Tuning a nanobody against a Thermoprotei methyltransferase domain

The surface this nanobody covers combines a loop bearing neighbouring phenylalanines, a helix presenting an aspartate and a tyrosine, and several flanking strands and loops. It belongs to a methyltransferase small domain-containing protein from Thermoprotei. All structures and binding outcomes here are computed, and nothing has been measured.

Target sequence: MNEIILSIDDLKIKFCKQVYQPSDDSYLLYDTVKQLKLKGKIAEVGSGTGLITLMLAHNNLVIASDLNIMAAKCTLENLKNNNLDDNVDVLCCDNLTPIRDGEIFDYIVFNPPYIPTKTINEEDISWSGGKEGIEVTINFLKESIKRLKQSGRIVCVLSSIMNLKALTKYIEELGYKTKILTKKNFFFETLYVVIIEKPSI

Starting nanobody: EVQLVESGGRLVRTGGSLRLSCAASGSTFGISSMGWFRQAPGKEREVVALIDFNRPITWHADFVKGRFTISRDNAKNTVYLQMNSLKPEDTAVYYCAAEIARSDRFYWGQGTQVTVSS

A model of the two together, with the target as the first chain:
């Protein structure tokens, strides 16, 4: 198949081989994050084609990471094609592990792979969420809180096919609360975009 | 602008097999999922099986598990329902449906009749 280009707002996003094509989860996250009008130092974990990263790069300093080298390259290519690469560092890495611990990010954004599997599949990290669909998201949370400001917030996608009861309990044990920003029903699932933050004092 | 055309429905005997096909044409960019639904006389339409276009997930209703299998041809926007060990209660009109990403619209085919005789 020849090159596919998504036009959304003022962005042109090329779809790349071996990279998760934006779908319902991607668009729900995009629209929700756009409405939040985030400002500050922002990380996106699992950047994929760069859809969210590019939108954020207009007004923010962004670190984009992806475990898949093809995705990291795709994000970088799309940044260059839209003249947005000056505001973004793109890393091929596990979560944010190259970044030192500390109160760095105002926001961390994540569209997790959340399909339940017995183990995380090394060959297809774009969709496997591990046990009960939450293992990848739990690992993301562990790494993210090390680098999040005290007032910082996490914005991520959750799905009804995950064990959301167990995930919410884990988030509370970390000392955070979860607030639903948007939800939408689909054939397979209900998707949620949530914000995870410390409770008010 | 998306057209769905089912085919393959016919009369078969109990215990037999059928394969239904659903071809999507027109403006098919952005199909996020497709599925099979059925409606027997005097009953409400019910979901039979679903297939996601971007993730390796399928879903089958409990009443068809082990007997029916949904699949797709990745090179075409064509979805199949392999129906094995057919029972008289599987008699229905089978409909194909599609979801389009970033759209609130669902698309439906005209249906194909499956009749399972004793």
């Amino acid at each position: 198949m020849n090159e596919i280009i998504l036009s959304i707002d003022d962005l042109k996003i090329k779809f790349c081989k071996q990279v998760y094509q934006p779908s319902d989860d991607s668009y729900l996250l995009y629209d929700t994050v756009k409405q939040l009008k985030l400002k500050g130092k922002i990380a996106e974990v699992g950047s994929g084609t760069g859809l969210i990263t590019l939108m954020l790069a207009h007004n923010n300093l962004v670190i984009a990471s992806d475990l898949n080298i093809m995705a990291a390259k795709c994000t970088l290519e799309n940044l260059k094609n839209n003249n947005l690469d000056d505001n973004v560092d793109v890393l091929c890495c596990d979560n944010l592990t190259p970044i030192r611990d500390g109160e760095i990010f105002d926001y961390i954004v994540f569209n997790p792979p959340y399909i339940p599997t017995k183990t995380i599949n090394e060959e297809d990290i774009s969709w496997s969420g591990g046990k009960e669909g939450i293992e990848v998201t739990i690992n993301f949370l562990k790494e993210s809180i090390k680098r999040l400001k005290q007032s910082g917030r996490i914005v991520c996608v959750l799905s009804s096919i995950m064990n959301l009861k167990a995930l919410t309990k884990y988030i509370e044990e970390l000392g955070y609360k979860t607030k639903i920003l948007t939800k939408k029903n689909f054939f397979f699932e209900t998707l949620y975009v949530v914000i995870i933050e410390k409770p008010s004092i | 602008e998306v057209q769905l055309v089912e085919s393959g429905g016919r009369l078969v005997r109990t215990g037999g097999s059928l394969r239904l096909s659903c071809a999507a044409s027109g403006s098919t960019f952005g199909i996020s999922s497709m599925g099979w639904f059925r409606q027997a006389p005097g009953k409400e339409r019910e979901v039979v099986a679903l297939i996601d276009f971007n993730r390796p997930i399928t879903w089958h209703a409990d009443f068809v598990k082990g007997r029916f299998t949904i699949s797709r041809d990745n090179a075409k926007n064509t979805v199949y329902l392999q129906m094995n060990s057919l029972k008289p209660e599987d008699t229905a009109v089978y409909y194909c449906a599609a979801e389009i990403a970033r759209s609130d619209r669902f698309y439906w085919g005209q249906g194909t009749q499956v009749t399972v005789s004793s």

Each mutant is built on the best design so far, called the template, and compared with it. Residues belong to the nanobody unless marked as the target's. CDR1, CDR2 and CDR3 are the nanobody's binding loops.

The first mutant, A97F+S103E, alters two CDR3 residues that only graze target F187 and K184, respectively. The predicted effect is strongly negative. No reliable complex emerges, so contacts cannot explain the result, though phenylalanine may be too bulky for the base of the loop.

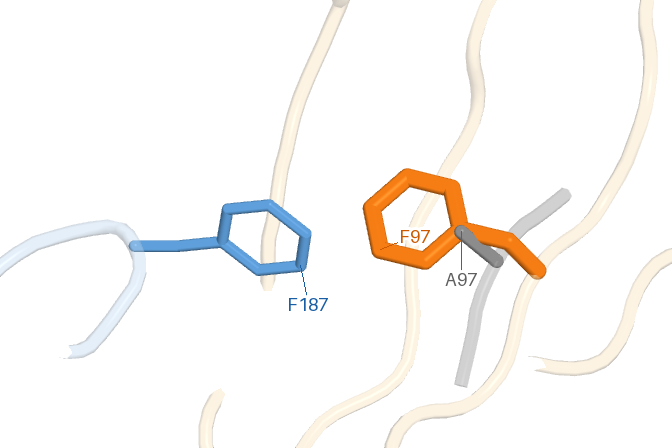
A97F beside target F187, with the old side chain gray, the new one orange and the target's residues blue. Throughout, dashed lines are the polar contacts of just the one model drawn; the text counts only contacts that most of the models share.

I57L+F106L changes a CDR2 isoleucine resting on target I115 and F188, and a CDR3 phenylalanine lying against target F187. The predicted effect is positive, and this mutant becomes the template. L57 keeps only target F188, L106 keeps target F187, and N54 loses its hydrogen bond to target S23. Leucine may fit these rings better, but neither mutation can be credited alone.

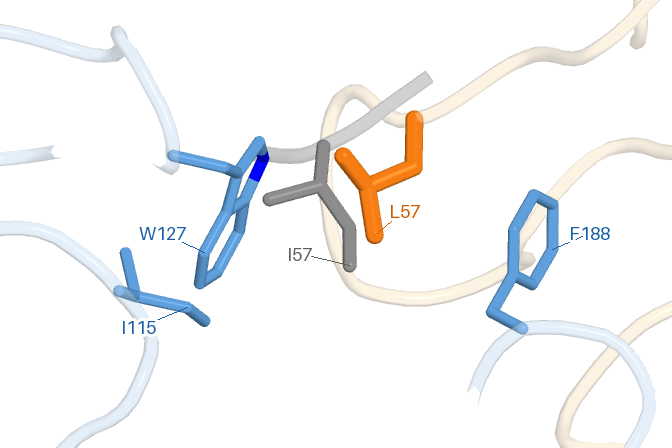
I57L with target I115, W127 and F188.

E99L+R102K lies in CDR3. E99 touches target F186 and F187 and hydrogen-bonds to the latter's backbone, although it sits near the like-charged target D24. R102 touches target I8 and Y27 and forms a salt bridge with target D31. Here the predicted effect is negative. K102 adds target L6 but loses the bridge, while L99 retains only packing against target F187. The lost polar bonds may outweigh any relief from repulsion.

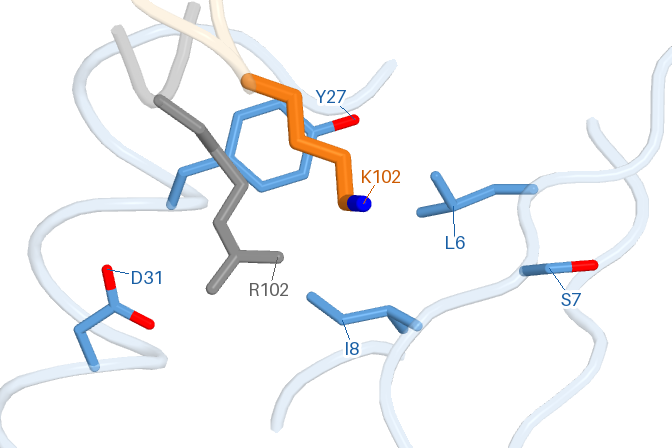
R102K among target L6, I8, Y27 and D31.

L57K+R102K makes the same arginine replacement and also removes the leucine touching target F188. The predicted effect is strongly negative, and the nanobody cannot be placed with confidence. Burying a lysine's charge against a hydrophobic patch is one plausible cause.

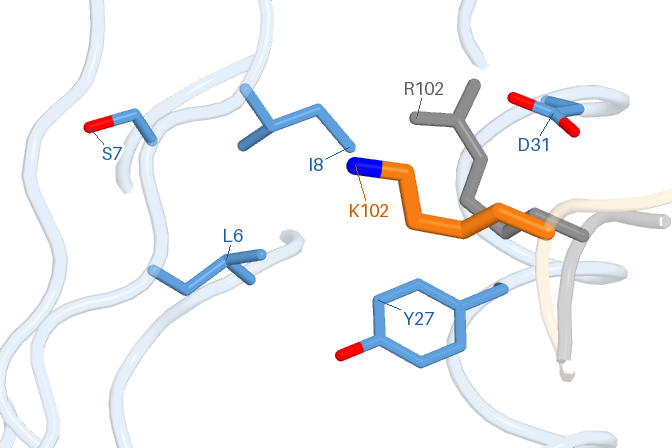
R102K near target I8, Y27 and D31.

L57I+D104S restores isoleucine beside target F188 and replaces the CDR3 aspartate that pairs with target K184. This has a negative predicted effect. I57 regains target I115, but S104 makes no lasting contact and the nanobody shifts. The salt bridge may help hold its orientation.

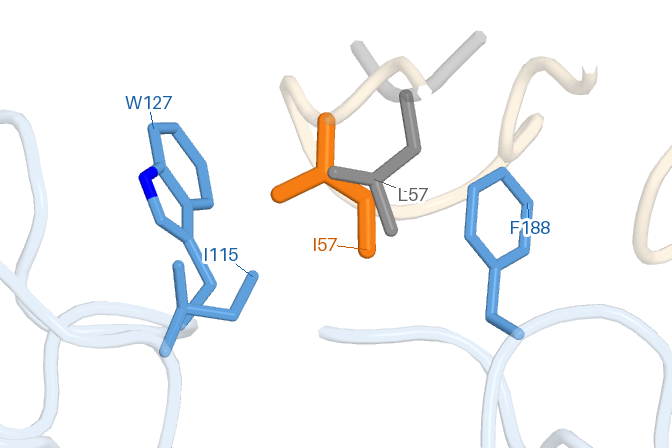
L57I with target I115, W127 and F188.

In CDR1, S33D replaces a serine lying against target F188. Its predicted effect is negative. D33 touches target F187 and F188 but brings another negative charge near target D24. Framework residue F37 loses target F187, and E99 loses both target F186 and its backbone hydrogen bond. Repulsion probably unsettles the neighbouring contacts.

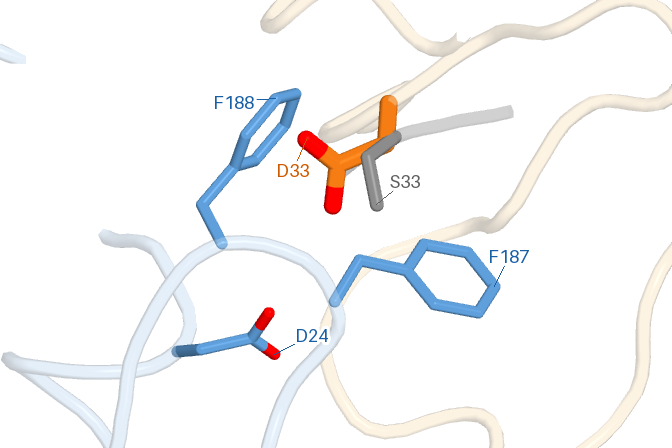
S33D with target D24, F187 and F188.

E99R+D104S reverses the charge of the glutamate bonded to target F187 and removes the partner of target K184. The predicted effect is negative. R99 forms a salt bridge with target D24 and still touches both phenylalanines, but the backbone hydrogen bond and the bridge to target K184 disappear. One new charge pair apparently cannot repay those losses.

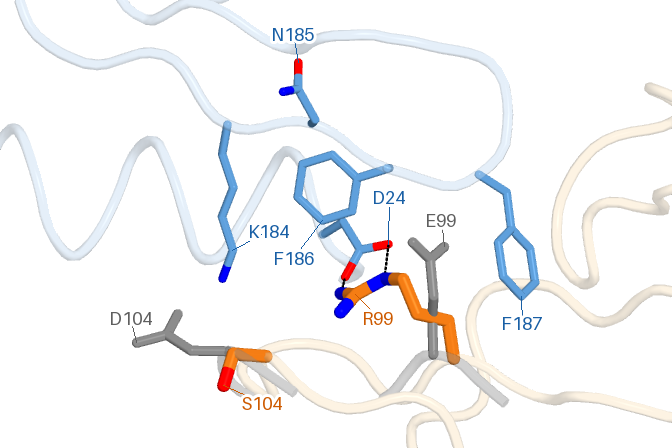
E99R+D104S with target D24, K184, F186 and F187.

R55M+L57P changes CDR2, where R55 lies against target I115 and W127 and pairs with target E189, and L57 meets target F188. The prediction is a strongly negative effect, with no dependable binding geometry. Methionine cannot form the salt bridge and proline restricts the backbone, so either could be responsible.

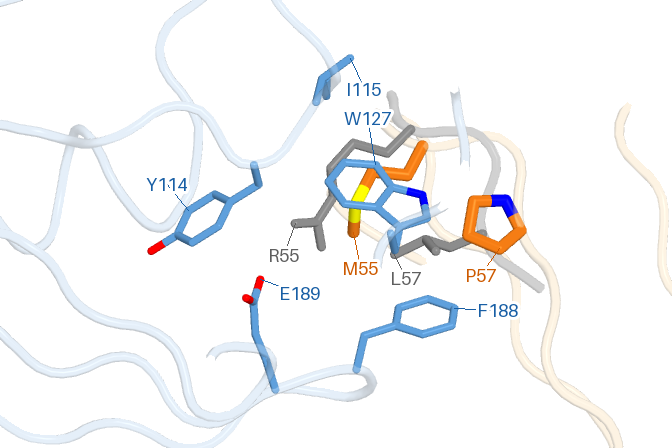
R55M+L57P laid onto the template's pose, with target I115, W127, F188 and E189.

R55Y+P56N replaces that same arginine along with the proline resting on target W127. The predicted effect is again strongly negative, and the complex is too uncertain to interpret. Loss of the positive charge or of proline's rigidity may be the cause.

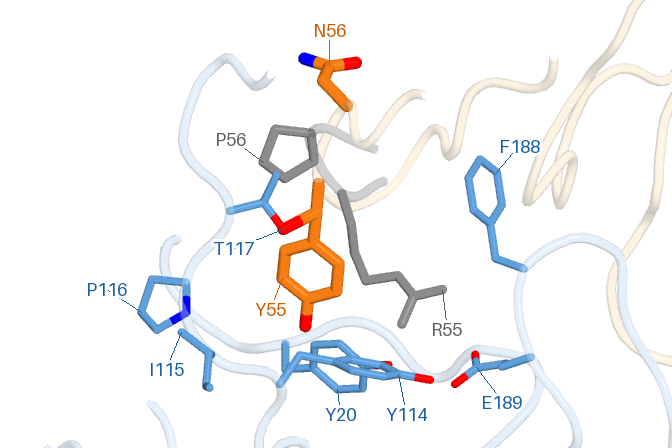
R55Y+P56N near target Y114, I115, F188 and E189.

A101I enlarges a CDR3 alanine that touches target Y27. The predicted effect is positive, and the mutation joins the template. I101 spans target S23, D24 and Y27, R102 gains a backbone hydrogen bond with target D24, and E99 no longer sits close to that aspartate. The branched side chain probably fills space that alanine leaves empty.

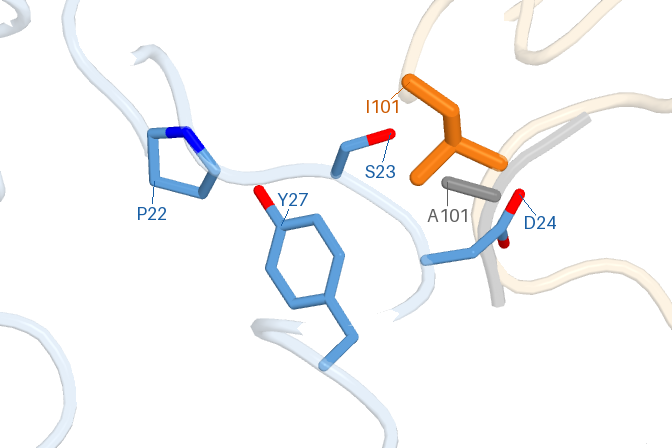
A101I with target S23, D24 and Y27.

G30R+W59Y replaces a CDR1 glycine with no stable contact and a CDR2 tryptophan that now only brushes target F188. The pair has a positive predicted effect and is carried forward. R30 lies along target Q21 and hydrogen-bonds to the backbone of target P22, while Y59 remains peripheral and I101 and R102 lose their contacts with target D24. The arginine's reach is a likely explanation, although its contribution is not isolated.

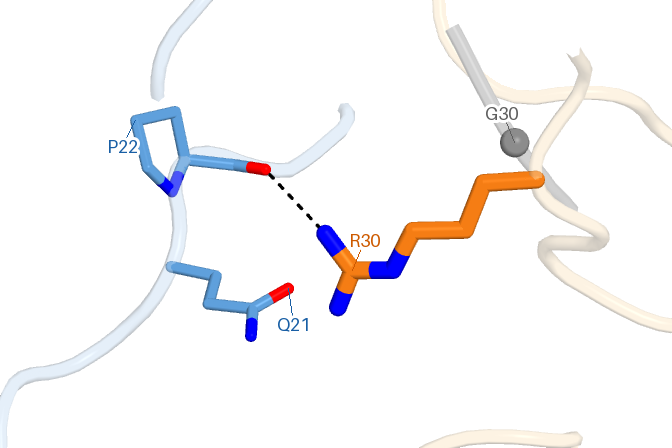
G30R beside target Q21 and P22.

E99G removes the side chain that touches target F186 and F187 and bonds to the backbone there. The predicted effect is negative. Glycine scarcely reaches target F187, although R55 gains a hydrogen bond to target Y114. This single mutation shows that glutamate is preferred, probably for its packing and hydrogen bond, though glycine may also loosen the loop.

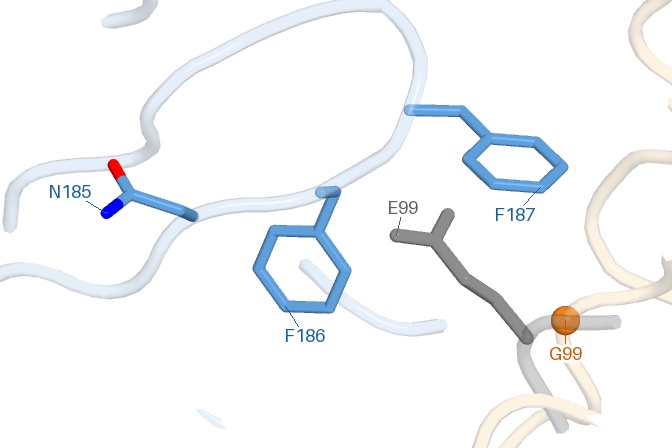
E99G with target N185, F186 and F187.

S33M+R102S replaces a serine now touching target F187 and F188 and an arginine now resting only on target Y27. A strongly negative effect is predicted. M33 keeps both rings, and S102 trades target Y27 for a backbone hydrogen bond with target D24. Meanwhile S32 loses its hydrogen bond to that aspartate, and E99 loses target F186. Crowding by methionine and lost packing at 102 may both contribute.

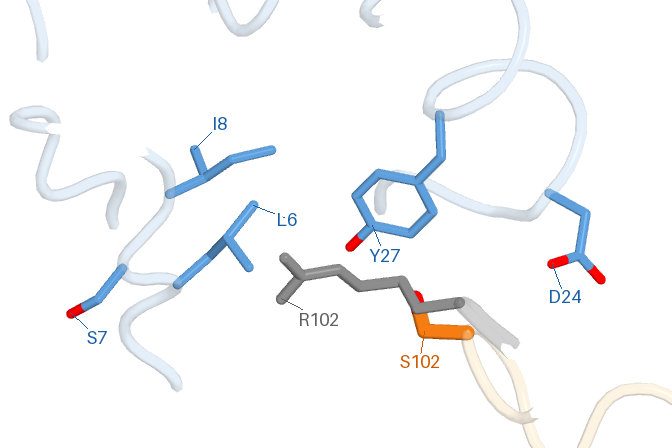
R102S with target I8, D24 and Y27.

E99G+I101L combines removal of the glutamate with a change to the isoleucine covering target S23 and Y27. The predicted effect is strongly negative. G99 again makes little contact, L101 meets target S23 and D24 but misses the tyrosine, and F37 loses target F187. Since E99G alone costs less, the side chain's branching at 101 seems to matter.

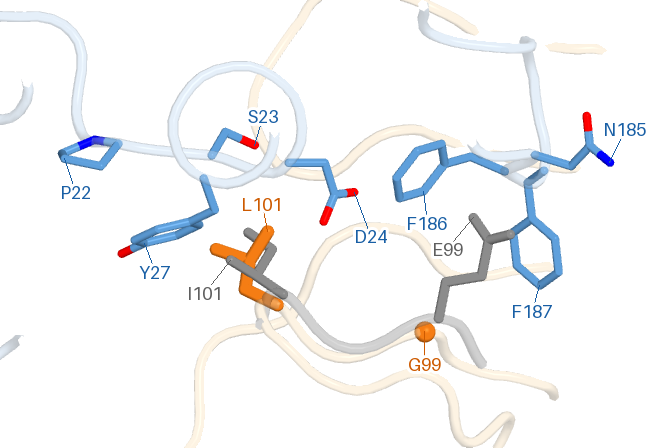
E99G+I101L with target S23, D24, Y27, F186 and F187.

R30W+E99I exchanges two side chains that bond to the target backbone, at P22 and F187. Together they have a strongly negative predicted effect. W30 moves to target F15, I99 keeps only packing against target F187, and S32 loses its bond to target D24. F29 gains contacts with target I4, F15 and Q21, but this packing appears a poor substitute for the hydrogen bonds.

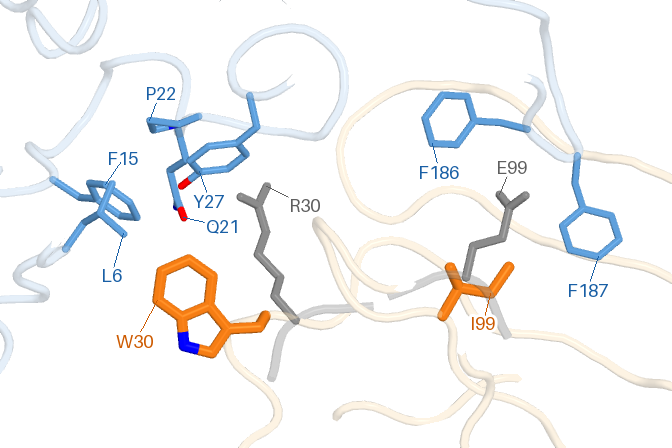
R30W+E99I with target F15, Q21, P22, F186 and F187.

E99Y+R102L alters the glutamate on target F186 and F187 and the arginine on target Y27. The predicted effect is strongly negative. Both new residues keep those partners, yet the backbone hydrogen bond vanishes and S33 loses target F187. Every replacement tried at 99 gives up that bond, which suggests that packing alone is insufficient there.

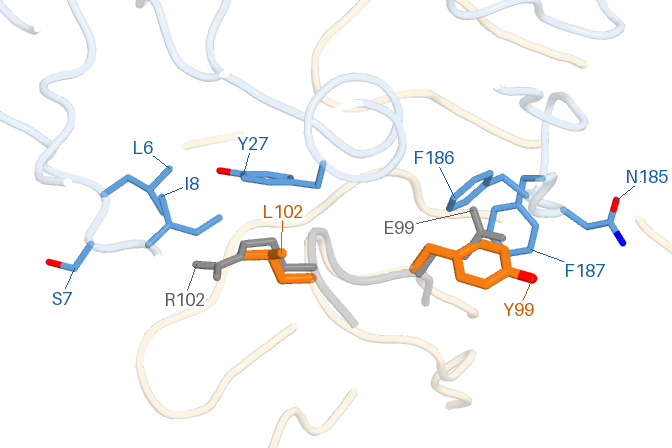
E99Y+R102L with target Y27, F186 and F187.

R102Y puts an aromatic ring in place of the arginine on target Y27. The predicted effect is roughly neutral, so the template keeps arginine. Y102 touches target I8, Y27 and D31, hydrogen-bonds to the last, and makes a backbone hydrogen bond with target D24. The position evidently needs no positive charge, and the contacts do not explain why these additions bring no gain.

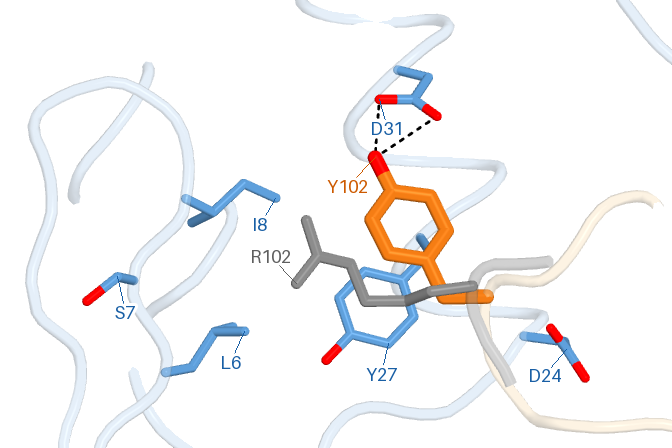
R102Y with target I8, D24, Y27 and D31.

M34I+L57I changes a CDR1 methionine that skims target F187 and the leucine on target F188. The predicted effect is strongly negative. Both isoleucines keep similar contacts, and Y59 and R102 gain some, but R30 loses its bond to target P22. Residue 34 usually points into a nanobody's core, so altering it may displace CDR1, though the contacts alone hardly explain so large a drop.

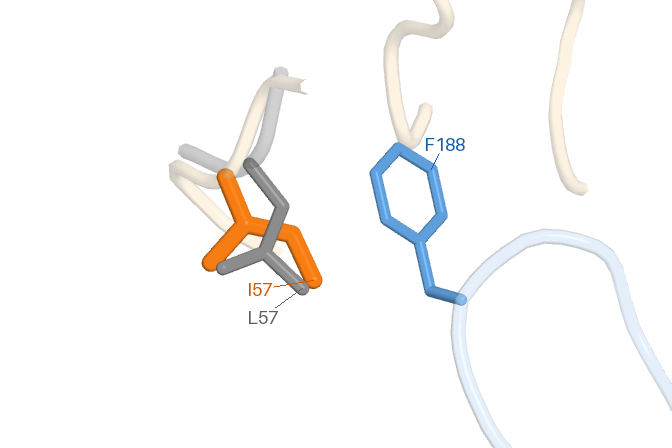
L57I beside target F188.

The best design overall is G30R+I57L+W59Y+A101I+F106L. Relative to the start, the predicted effect is strongly positive, and the interface is modelled with confidence.

Final nanobody: EVQLVESGGRLVRTGGSLRLSCAASGSTFRISSMGWFRQAPGKEREVVALIDFNRPLTYHADFVKGRFTISRDNAKNTVYLQMNSLKPEDTAVYYCAAEIIRSDRLYWGQGTQVTVSS

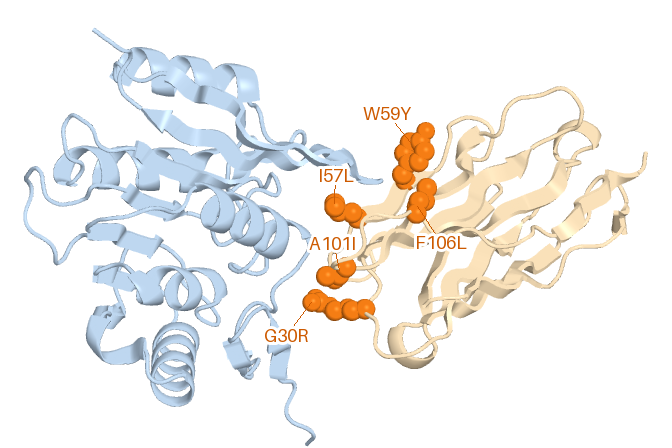
The whole final complex, with the target pale blue, the nanobody pale orange and the side chains that differ from the start as orange spheres.

The predictions favor a binder that surrounds target F187 and F188 with hydrophobic side chains, here F37, L50, L57 and L106, alongside a small, uncharged residue at 33. They favor glutamate at 99 to bond with that loop's backbone, and isoleucine at 101 to cover target S23 and Y27. Position 102 accepts arginine or tyrosine against the same tyrosine.

Around this centre, the favored design has R30 reaching the backbone of target P22, R55 pairing with target E189, P56 resting on target W127 and D104 pairing with target K184, although the evidence for each comes from double mutants. The predictions argue against adding negative charge near target D24, placing lysine or proline at 57, and trading hydrogen bonds to the target backbone for hydrophobic bulk.